Editing an antibody Fv against a flagellar protein

The target is a flagellar protein from Bacillaceae: MENGIEKLKHLPLSLYRPIQKKQNDTSFQTLFQEKLTISKHARARLDERNIVISDEKWNLMEDRLSEAKQKGIQDALFLSNEGAFIISVKNSTLITAMNRKEAASQIFTNINGTILLD

The starting Fv, numbered sequentially along each chain, is: VH: QVQLVQSGAEVKKPGSSVKVSCKASGGTSSSYAISWVRQAPGQGLEWMGGIIPHWGIPNYAQKFQGRVTITADESTSTAYMELSSLRSEDTAVYYCARERYYKGKLSSGFFDSLDIWGQGTTVTVSS VL: QSALTQPASVSASPGQSITISCTGTSSDGVNLNFVSWYQQHPGKAPKLLIFDVSKRPSGVSHRFSGSKSGNTASLTISGLQAEDEADYYCSSPIRYNGDVFGTGTKVTVL

Predicted structure:
């Protein structure tokens, strides 16, 4: 569970696993992984639409967020079976969420990156 | 391997519309984006727009906004590009193209490395 | 018109190396971290040579290499062969989820 000092600070509820922390290929990138926060608006949208994001998918989203930031993406559309997510990469924030039907009727004019999670 | 097969050549009058089809065969999921690219005689490549068929999400180059409609039919693995209000300047070869994606690939925009191309469809607009 | 500018033509003798430039700026919304390169022979569809600046798809010769520096991406063809005579296009994502192609470069093998 706890992997380095920053993870200890961010995981006070989870009581323990060793700092185990790394696989060399992923460990170095993971050490610089951005944490993705959820805006108030996005939380309301997730609740309203009954969208549940698994821990596995959340971790994938954070991995892709880190890569997106390194490659100059500022605003991204993440697509998964659970829904479509607008991410401010600059601010490391989930801005809003919508279900698949809502996404199909949208015109996404202010994003510069797209990630297919499934 | 995925192959993209396009509908045949068309001759059109100014002011009419054309609808070109692009059928994927031997293919995988329709989650991958399909782009439409045209090339007028003696000219360079011009991106027109594209669609993510599984999601029904289209996007269009600003130049073609309002004249182009890109759609897809997952049940037939076919994408369509319709260009309306044709002019002689629309005479070109029209290609569909698809990126061979893997799950979780990061793209900047929808349509950024096109490695599978259709054979092209010649559209001639003449009076 | 295009946000990506290439030289109109480049020529060299067999066995030589050439480099084709592709220049764009972030103020135009291009992102050269995702630049691709295409080869097109007359009457044929384009073929992807390079993606993500420098990666080669399976089956593309190591004679083709890509790089970028600043606002310029480059395609290098080493050991030029007659079959390399073609048109070459760069492409980049551009703001509002689109793509743009460069102006194109005709390569002539002397």
């Amino acid at each position: 569970m706890e992997n380095g000092i920053e993870k200890l600070k961010h995981l006070p509820l989870s009581l323990y696993r060793p700092i185990q922390k790394k696989q060399n290929d992923t460990s170095f990138q993971t050490l610089f992984q951005e944490k993705l926060t959820i805006s108030k608006h996005a939380r309301a949208r997730l609740d309203e639409r009954n969208i549940v994001i698994s821990d596995e998918k959340w971790n994938l989203m954070e991995d892709r967020l880190s890569e997106a930031k390194q490659k100059g993406i500022q605003d991204a559309l993440f697509l998964s079976n659970e829904g479509a997510f607008i991410i401010s990469v600059k601010n490391s924030t989930l801005i809003t969420a919508m279900n698949r039907k809502e996404a199909a009727s949208q015109i996404f004019t202010n994003i510069n990156g797209t990630i297919l999670l499934d | 391997q995925v192959q993209l097969v396009q509908s045949g050549a068309e001759v059109k009058k100014p002011g009419s519309s054309v609808k070109v089809s692009c059928k994927a065969s031997g293919g995988t999921s329709s989650s991958y984006a399909i782009s439409w690219v045209r090339q007028a005689p003696g000219q360079g490549l011009e991106w027109m727009g594209g669609i993510i068929p599984h999601w029904g999400i289209p996007n269009y180059a600003q130049k073609f906004q309002g004249r182009v409609t890109i759609t897809a039919d997952e049940s037939t693995s076919t994408a369509y590009m319709e260009l309306s209000s044709l002019r002689s300047e629309d005479t070109a070869v029209y290609y569909c193209a698809r990126e061979r994606y893997y799950k979780g690939k990061l793209s900047s925009g929808f349509f950024d490395s096109l490695d599978i191309w259709g054979q092209g469809t010649t559209v001639t607009v003449s009076s | 018109q295009s946000a990506l500018t290439q030289p109109a033509s480049v020529s060299a003798s067999p066995g030589q190396s050439i480099t084709i430039s592709c220049t764009g700026t972030s103020s135009d919304g291009v992102n050269l971290n995702f630049v691709s390169w295409y080869q097109q022979h007359p009457g044929k569809a384009p073929k992807l040579l390079i993606f993500d600046v420098s990666k080669r798809p399976s089956g593309v010769s190591h004679r083709f290499s890509g790089s970028k520096s600043g606002n310029t991406a480059s395609l290098t063809i080493s050991g030029l062969q007659a079959e390399d005579e073609a048109d070459y296009y760069c492409s980049s994502p551009i703001r509002y989820n689109g793509d743009v192609f460069g102006t194109g470069t005709k390569v002539t093998v002397l």

Every structure and outcome here is a computed view of the interface, not a laboratory measurement.

The first variant is heavy p.Ser107Val, in CDR-H3, where the serine forms a backbone-to-backbone hydrogen bond with target Thr114. It is predicted to bind better than the starting design and becomes the baseline, the design that further edits are made on and compared with. Valine keeps the bond, and its beta-branched shape may favor the extended backbone that pairs with a target strand. Elsewhere, heavy Gly104 gains a backbone bond to target Arg64 and light Tyr96 meets target Asn110, while light Asn97 lets go of target Phe108 and Ile111.

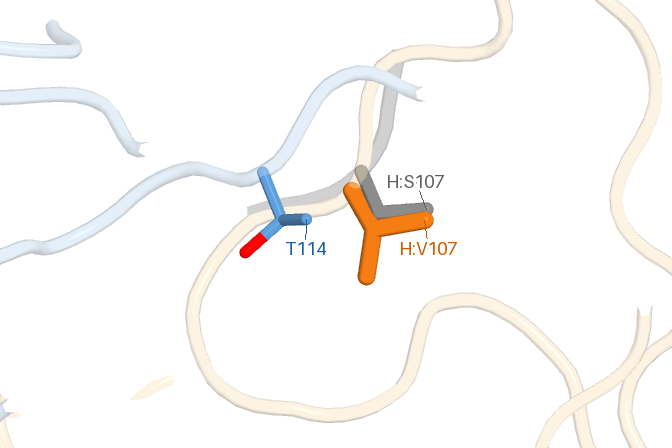
Heavy p.Ser107Val beside target Thr114, with the old side chain gray, the new one orange and the target blue. These views use one predicted model apiece and draw its polar contacts as dashes; the text goes by what most predictions agree on, which may be fewer bonds.

Next comes heavy p.Gly56Leu/p.Tyr102Trp/p.Gly109Asn. Heavy Gly56 and Tyr102 only graze target Ala104 and Leu116, respectively, while heavy Gly109 pairs its backbone with that of target Asn112. The prediction classes this variant as affinity-reducing, so the baseline stays. Leucine still grazes, tryptophan finds no stable contact, and asparagine loses the backbone bond. The pairing may need glycine's flexibility, although the edits cannot be judged separately.

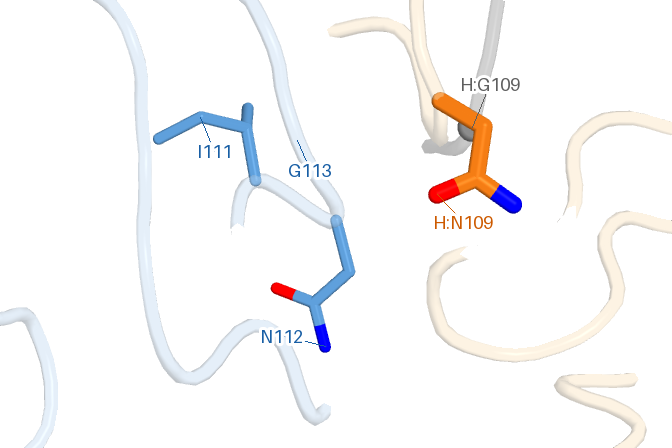
Heavy p.Gly109Asn with target Ile111, Asn112 and Gly113.

In heavy p.Pro58Ala/p.Leu106Ile with light p.Arg95Asn, only the leucine starts with steady contacts, lying against target Glu67, Ala68, Ile73 and Ile115. This variant is expected to come out far ahead of the baseline, and all three edits are carried forward. Isoleucine trades target Ile73 for Arg64, alanine brushes target Gln106 and Ile107, and asparagine brushes target Asn112. Light Tyr96 also gains packing and a hydrogen bond with target Asp75. Isoleucine may fit better between the target's helix and strand, but the credit belongs to the set.

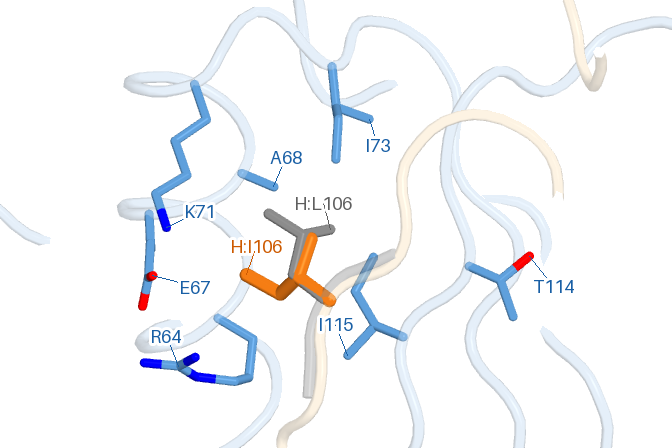
Heavy p.Leu106Ile among target Arg64, Glu67, Ala68, Ile73 and Ile115.

Another variant combines heavy p.Trp55His/p.Lys103Tyr with light p.Asn97Val. The tryptophan covers target Leu79, Ser80, Gly83, Arg100 and Ala103, the lysine lies along target Leu60, Leu117 and Asp118, and the asparagine skims target Ile111. The combination is a predicted loss for binding and is dropped. Histidine holds only target Leu79 and Ser80, tyrosine loses target Asp118, and valine has no lasting contact. The reduced coverage plausibly outweighs new hydrogen bonds from heavy His54 to target Asn81 and from light Asn95 to target Asn112.

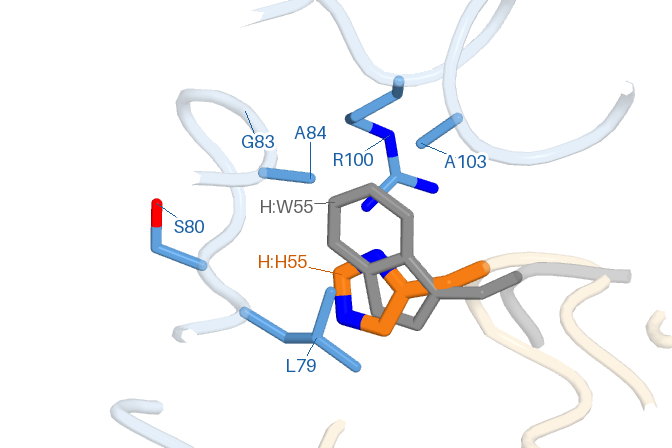
Heavy p.Trp55His with target Leu79, Ser80, Gly83, Arg100 and Ala103.

Heavy p.Tyr102Asp replaces a CDR-H3 ring that makes only glancing contact with target Leu116 and Asp118. The result is modelled as a far worse binder and is not kept. Aspartate has no steady partner, heavy Lys105 loses its backbone pairing with target Leu116, and light Asn33 stops packing against target Lys71. A negative charge near target Asp118 may be unfavorable, or the tyrosine may help shape the loop.

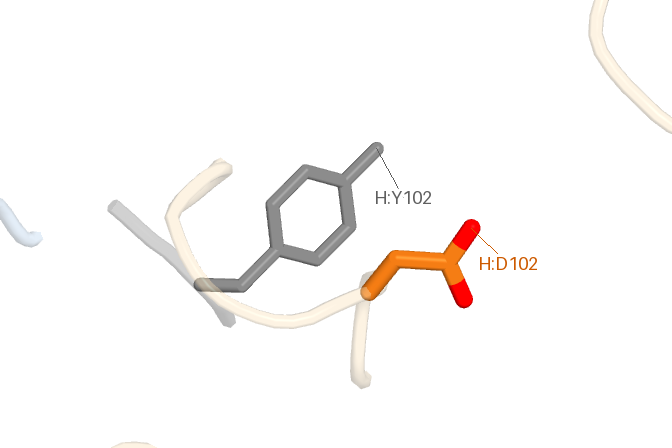
Heavy p.Tyr102Asp, with the old binder laid onto the new pose and no target residue close enough to draw.

Heavy p.Ile57Trp/p.Ala58Thr/p.Lys103Asn changes an isoleucine resting on target Leu79 and Phe108, the alanine near target Gln106 and Ile107, and the lysine along target Leu60, Leu117 and Asp118. It is computed to be strongly affinity-reducing, and the baseline holds. Tryptophan adds target Leu77, but threonine makes no stable contact and asparagine retains only target Leu117. Light Tyr96 also loses its hold on target Asp75. Crowding in CDR-H2 and the shorter side chain at heavy 103 could both contribute.

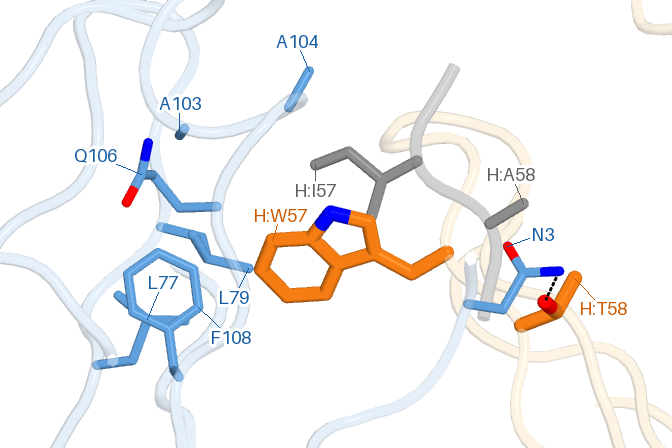
Heavy p.Ile57Trp/p.Ala58Thr with target Leu77, Leu79, Gln106 and Phe108.

Heavy p.Trp55Phe changes only the CDR-H2 tryptophan over target Leu79, Ser80, Gly83, Arg100 and Ala103. It is expected to fall behind the baseline and is set aside. Phenylalanine reaches target Leu116 but gives up Gly83 and Ala103. Heavy His54 gains a hydrogen bond to target Asn81 and heavy Lys103 a salt bridge to target Glu56, apparently without making up the difference. The broad indole seems to suit this patch better than a smaller ring, which also fits the histidine variant.

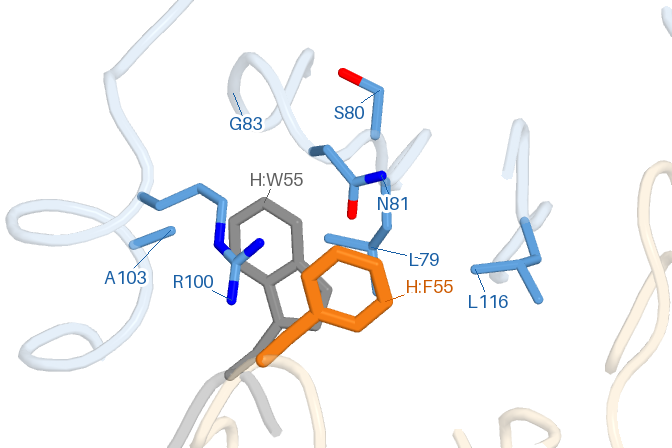
Heavy p.Trp55Phe with target Leu79, Ser80, Gly83, Arg100, Ala103 and Leu116.

Heavy p.Asn59Arg alters a CDR-H2 residue that just reaches target Phe108. The edit is predicted to be binding-neutral, so the baseline keeps asparagine. Arginine makes the same faint contact. Gains elsewhere, including a salt bridge from light Asp52 to target Lys71, come with losses, including the hydrogen bond from heavy Ser108 to target Asn112. The position probably lies too near the rim for this exchange to matter much.

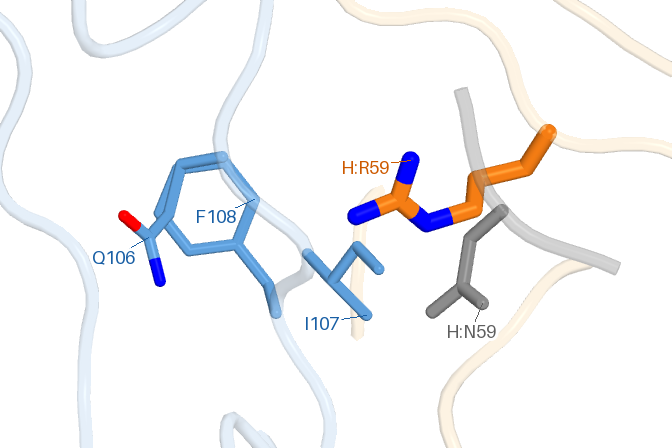
Heavy p.Asn59Arg near target Gln106, Ile107 and Phe108.

Heavy p.Tyr101Leu replaces a CDR-H3 tyrosine that leans on target Leu116. The prediction is a better binder, and this variant becomes the baseline. Leucine keeps the same partner, and the only other change is that heavy Trp55 leaves target Gly83. A compact aliphatic side chain may sit more comfortably against the target's leucine, but the contacts do not explain the gain.

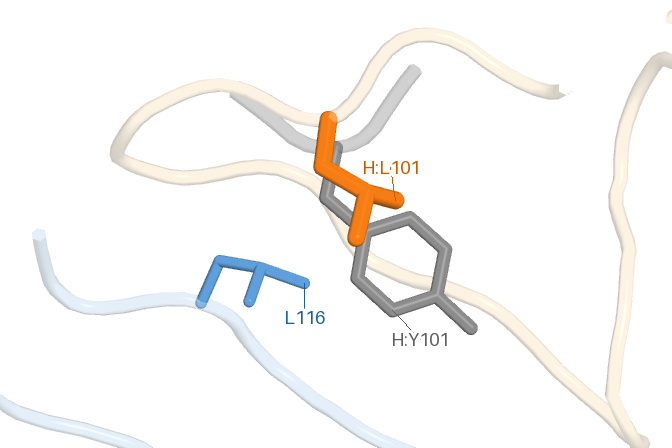
Heavy p.Tyr101Leu beside target Leu116.

Heavy p.Gly104Ile adds a side chain where the glycine backbone hydrogen-bonds to target Arg64 and to the backbone of target Leu116. Its predicted class is strongly affinity-reducing, and glycine stays. Isoleucine presses against target Leu60, Arg64 and Leu117, but those hydrogen bonds vanish. Heavy Lys103 also loses target Leu60 and Leu117, and heavy Ile106 loses target Ala68. The added bulk likely displaces its neighbors and prevents the close approach that backbone bonding needs.

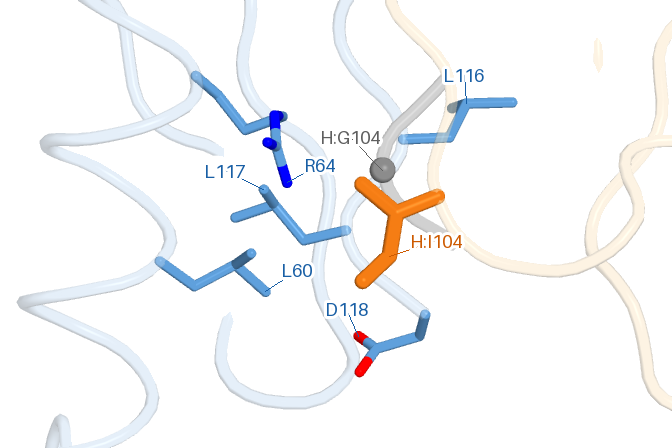
Heavy p.Gly104Ile among target Leu60, Arg64, Leu116 and Leu117.

The next variant joins heavy p.Trp55Leu/p.Ser108Asn with light p.Tyr96Ser. The tryptophan now covers target Leu79, Ser80, Arg100 and Leu116, and the serine touches target Ile73 and bonds to the backbone of target Asn112. The tyrosine hydrogen-bonds to target Gln74 and Asp75 and lies against Asp75, Asn110, Ile111 and Asn112. This variant is expected to trail the baseline by a wide margin and is discarded. Heavy Leu55 only skims target Leu79 and Arg100, heavy Asn108 keeps the bond but loses target Ile73, and light Ser96 retains only target Asn112. Shrinking two aromatic residues at once is a likely cause, though no edit is isolated.

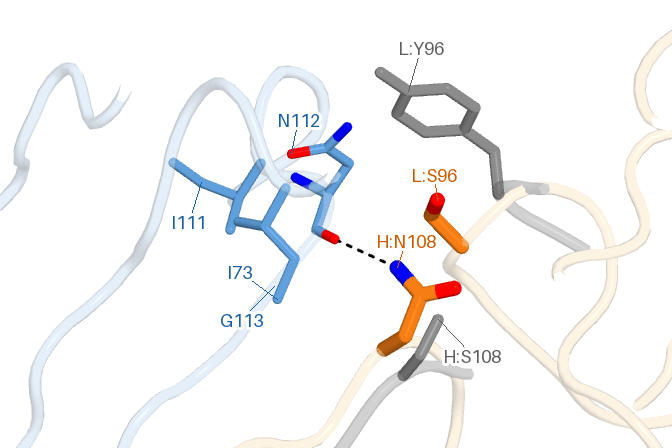
Light p.Tyr96Ser and heavy p.Ser108Asn near target Ile73, Ile111, Asn112 and Gly113, with the old binder laid onto the new pose.

Light p.Gly98Ile changes a CDR-L3 glycine with no stable target contact. It is a computed loss for binding and is not carried forward. Isoleucine does not engage the target either, and although light Asn97 gains packing with target Ile111, light Tyr96 loses its hydrogen bonds to target Gln74 and Asp75. The effect is probably indirect, with glycine allowing a loop shape that positions the tyrosine.

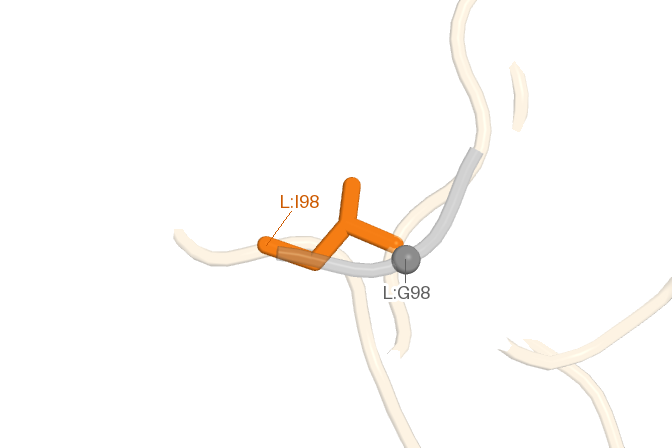
Light p.Gly98Ile, with no target residue close enough to draw.

Light p.Tyr96Gly removes the side chain that bonds to target Gln74 and Asp75 and rests along target Asn110 to Asn112. It is modelled as a worse binder, leaving the baseline unchanged. Glycine merely brushes target Ile111 and Asn112, and heavy Ser108 slips off target Ile73. Tyrosine appears to suit this largely polar patch by offering both a ring for packing and a hydroxyl for bonding, consistent with the serine variant.

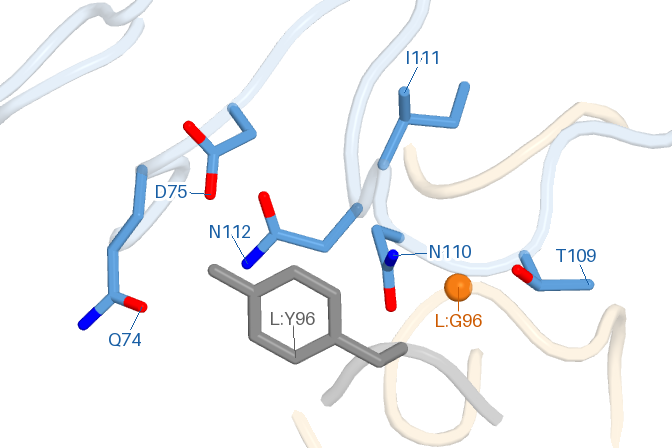
Light p.Tyr96Gly with target Gln74, Asp75, Asn110, Ile111 and Asn112.

Heavy p.Lys103Tyr, this time alone, replaces the lysine along target Leu60, Leu117 and Asp118. The prediction rates it as strongly affinity-reducing, so lysine is retained. Tyrosine touches the same residues, so the contacts do not account for the drop. Charge may, since lysine carries a positive tip near target Glu56 and Asp118, which neither tyrosine nor the earlier asparagine supplies.

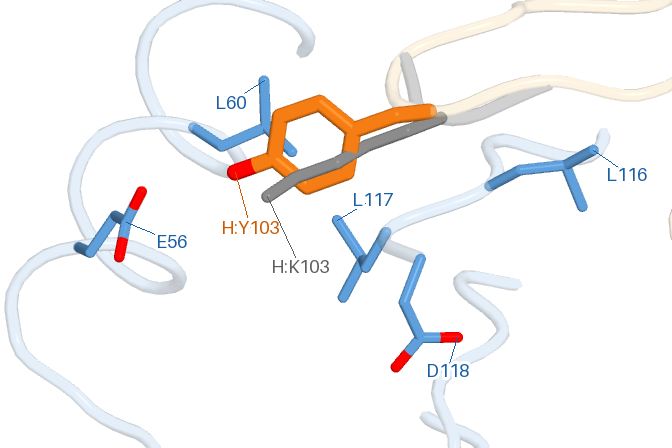
Heavy p.Lys103Tyr with target Glu56, Leu60, Leu117 and Asp118.

Heavy p.Lys103Pro/p.Lys105Tyr with light p.Asn95Gln changes that same lysine, another whose backbone pairs with target Leu116, and an asparagine that grazes target Asn112. The variant is expected to land far behind the baseline and is not adopted. Proline keeps only target Asp118 and tyrosine loses the backbone pairing, while glutamine gains a hydrogen bond to target Gln74. Lost positive charge and a loop constrained by proline are plausible reasons, but they cannot be separated here.

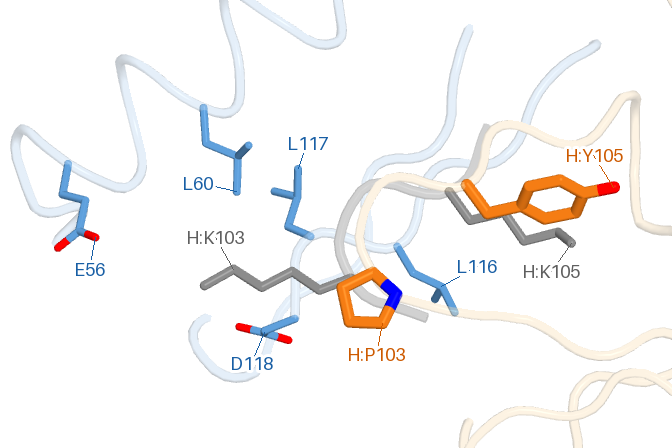
Heavy p.Lys103Pro/p.Lys105Tyr with target Glu56, Leu60, Leu116, Leu117 and Asp118.

The best design carries heavy p.Pro58Ala/p.Tyr101Leu/p.Leu106Ile/p.Ser107Val and light p.Arg95Asn. It is predicted to bind far better than the starting design, and its interface is modelled with confidence.

Its sequence is: VH: QVQLVQSGAEVKKPGSSVKVSCKASGGTSSSYAISWVRQAPGQGLEWMGGIIPHWGIANYAQKFQGRVTITADESTSTAYMELSSLRSEDTAVYYCARERLYKGKIVSGFFDSLDIWGQGTTVTVSS VL: QSALTQPASVSASPGQSITISCTGTSSDGVNLNFVSWYQQHPGKAPKLLIFDVSKRPSGVSHRFSGSKSGNTASLTISGLQAEDEADYYCSSPINYNGDVFGTGTKVTVL

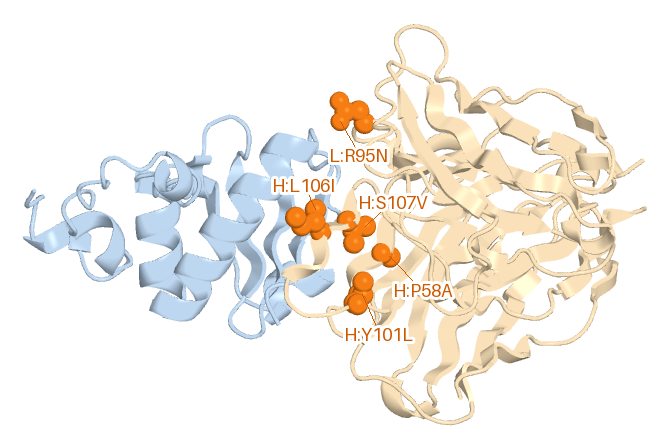
The whole final complex, with the target pale blue, the binder pale orange and the side chains that differ from the start as orange spheres.

Against this target, the predictions favor a CDR-H3 whose backbone pairs with target Asn112, Thr114 and Leu116. That means glycine at heavy 104 and probably at heavy 109, valine at heavy 107, and leucine at heavy 101 against target Leu116. Isoleucine at heavy 106 is favored as part of a set with heavy Ala58 and light Asn95. Around this core, they favor tryptophan at heavy 55 over target Leu79 and Arg100, lysine at heavy 103 near the target's acidic end, and tyrosine at light 96 reaching target Gln74 and Asp75.

They disfavor shrinking those aromatic residues, replacing heavy Lys103 with an uncharged residue, and adding bulk at the expense of backbone hydrogen bonds. They also favor keeping heavy Tyr102 and light Gly98, which hardly meet the target but may hold the contacting loops in shape.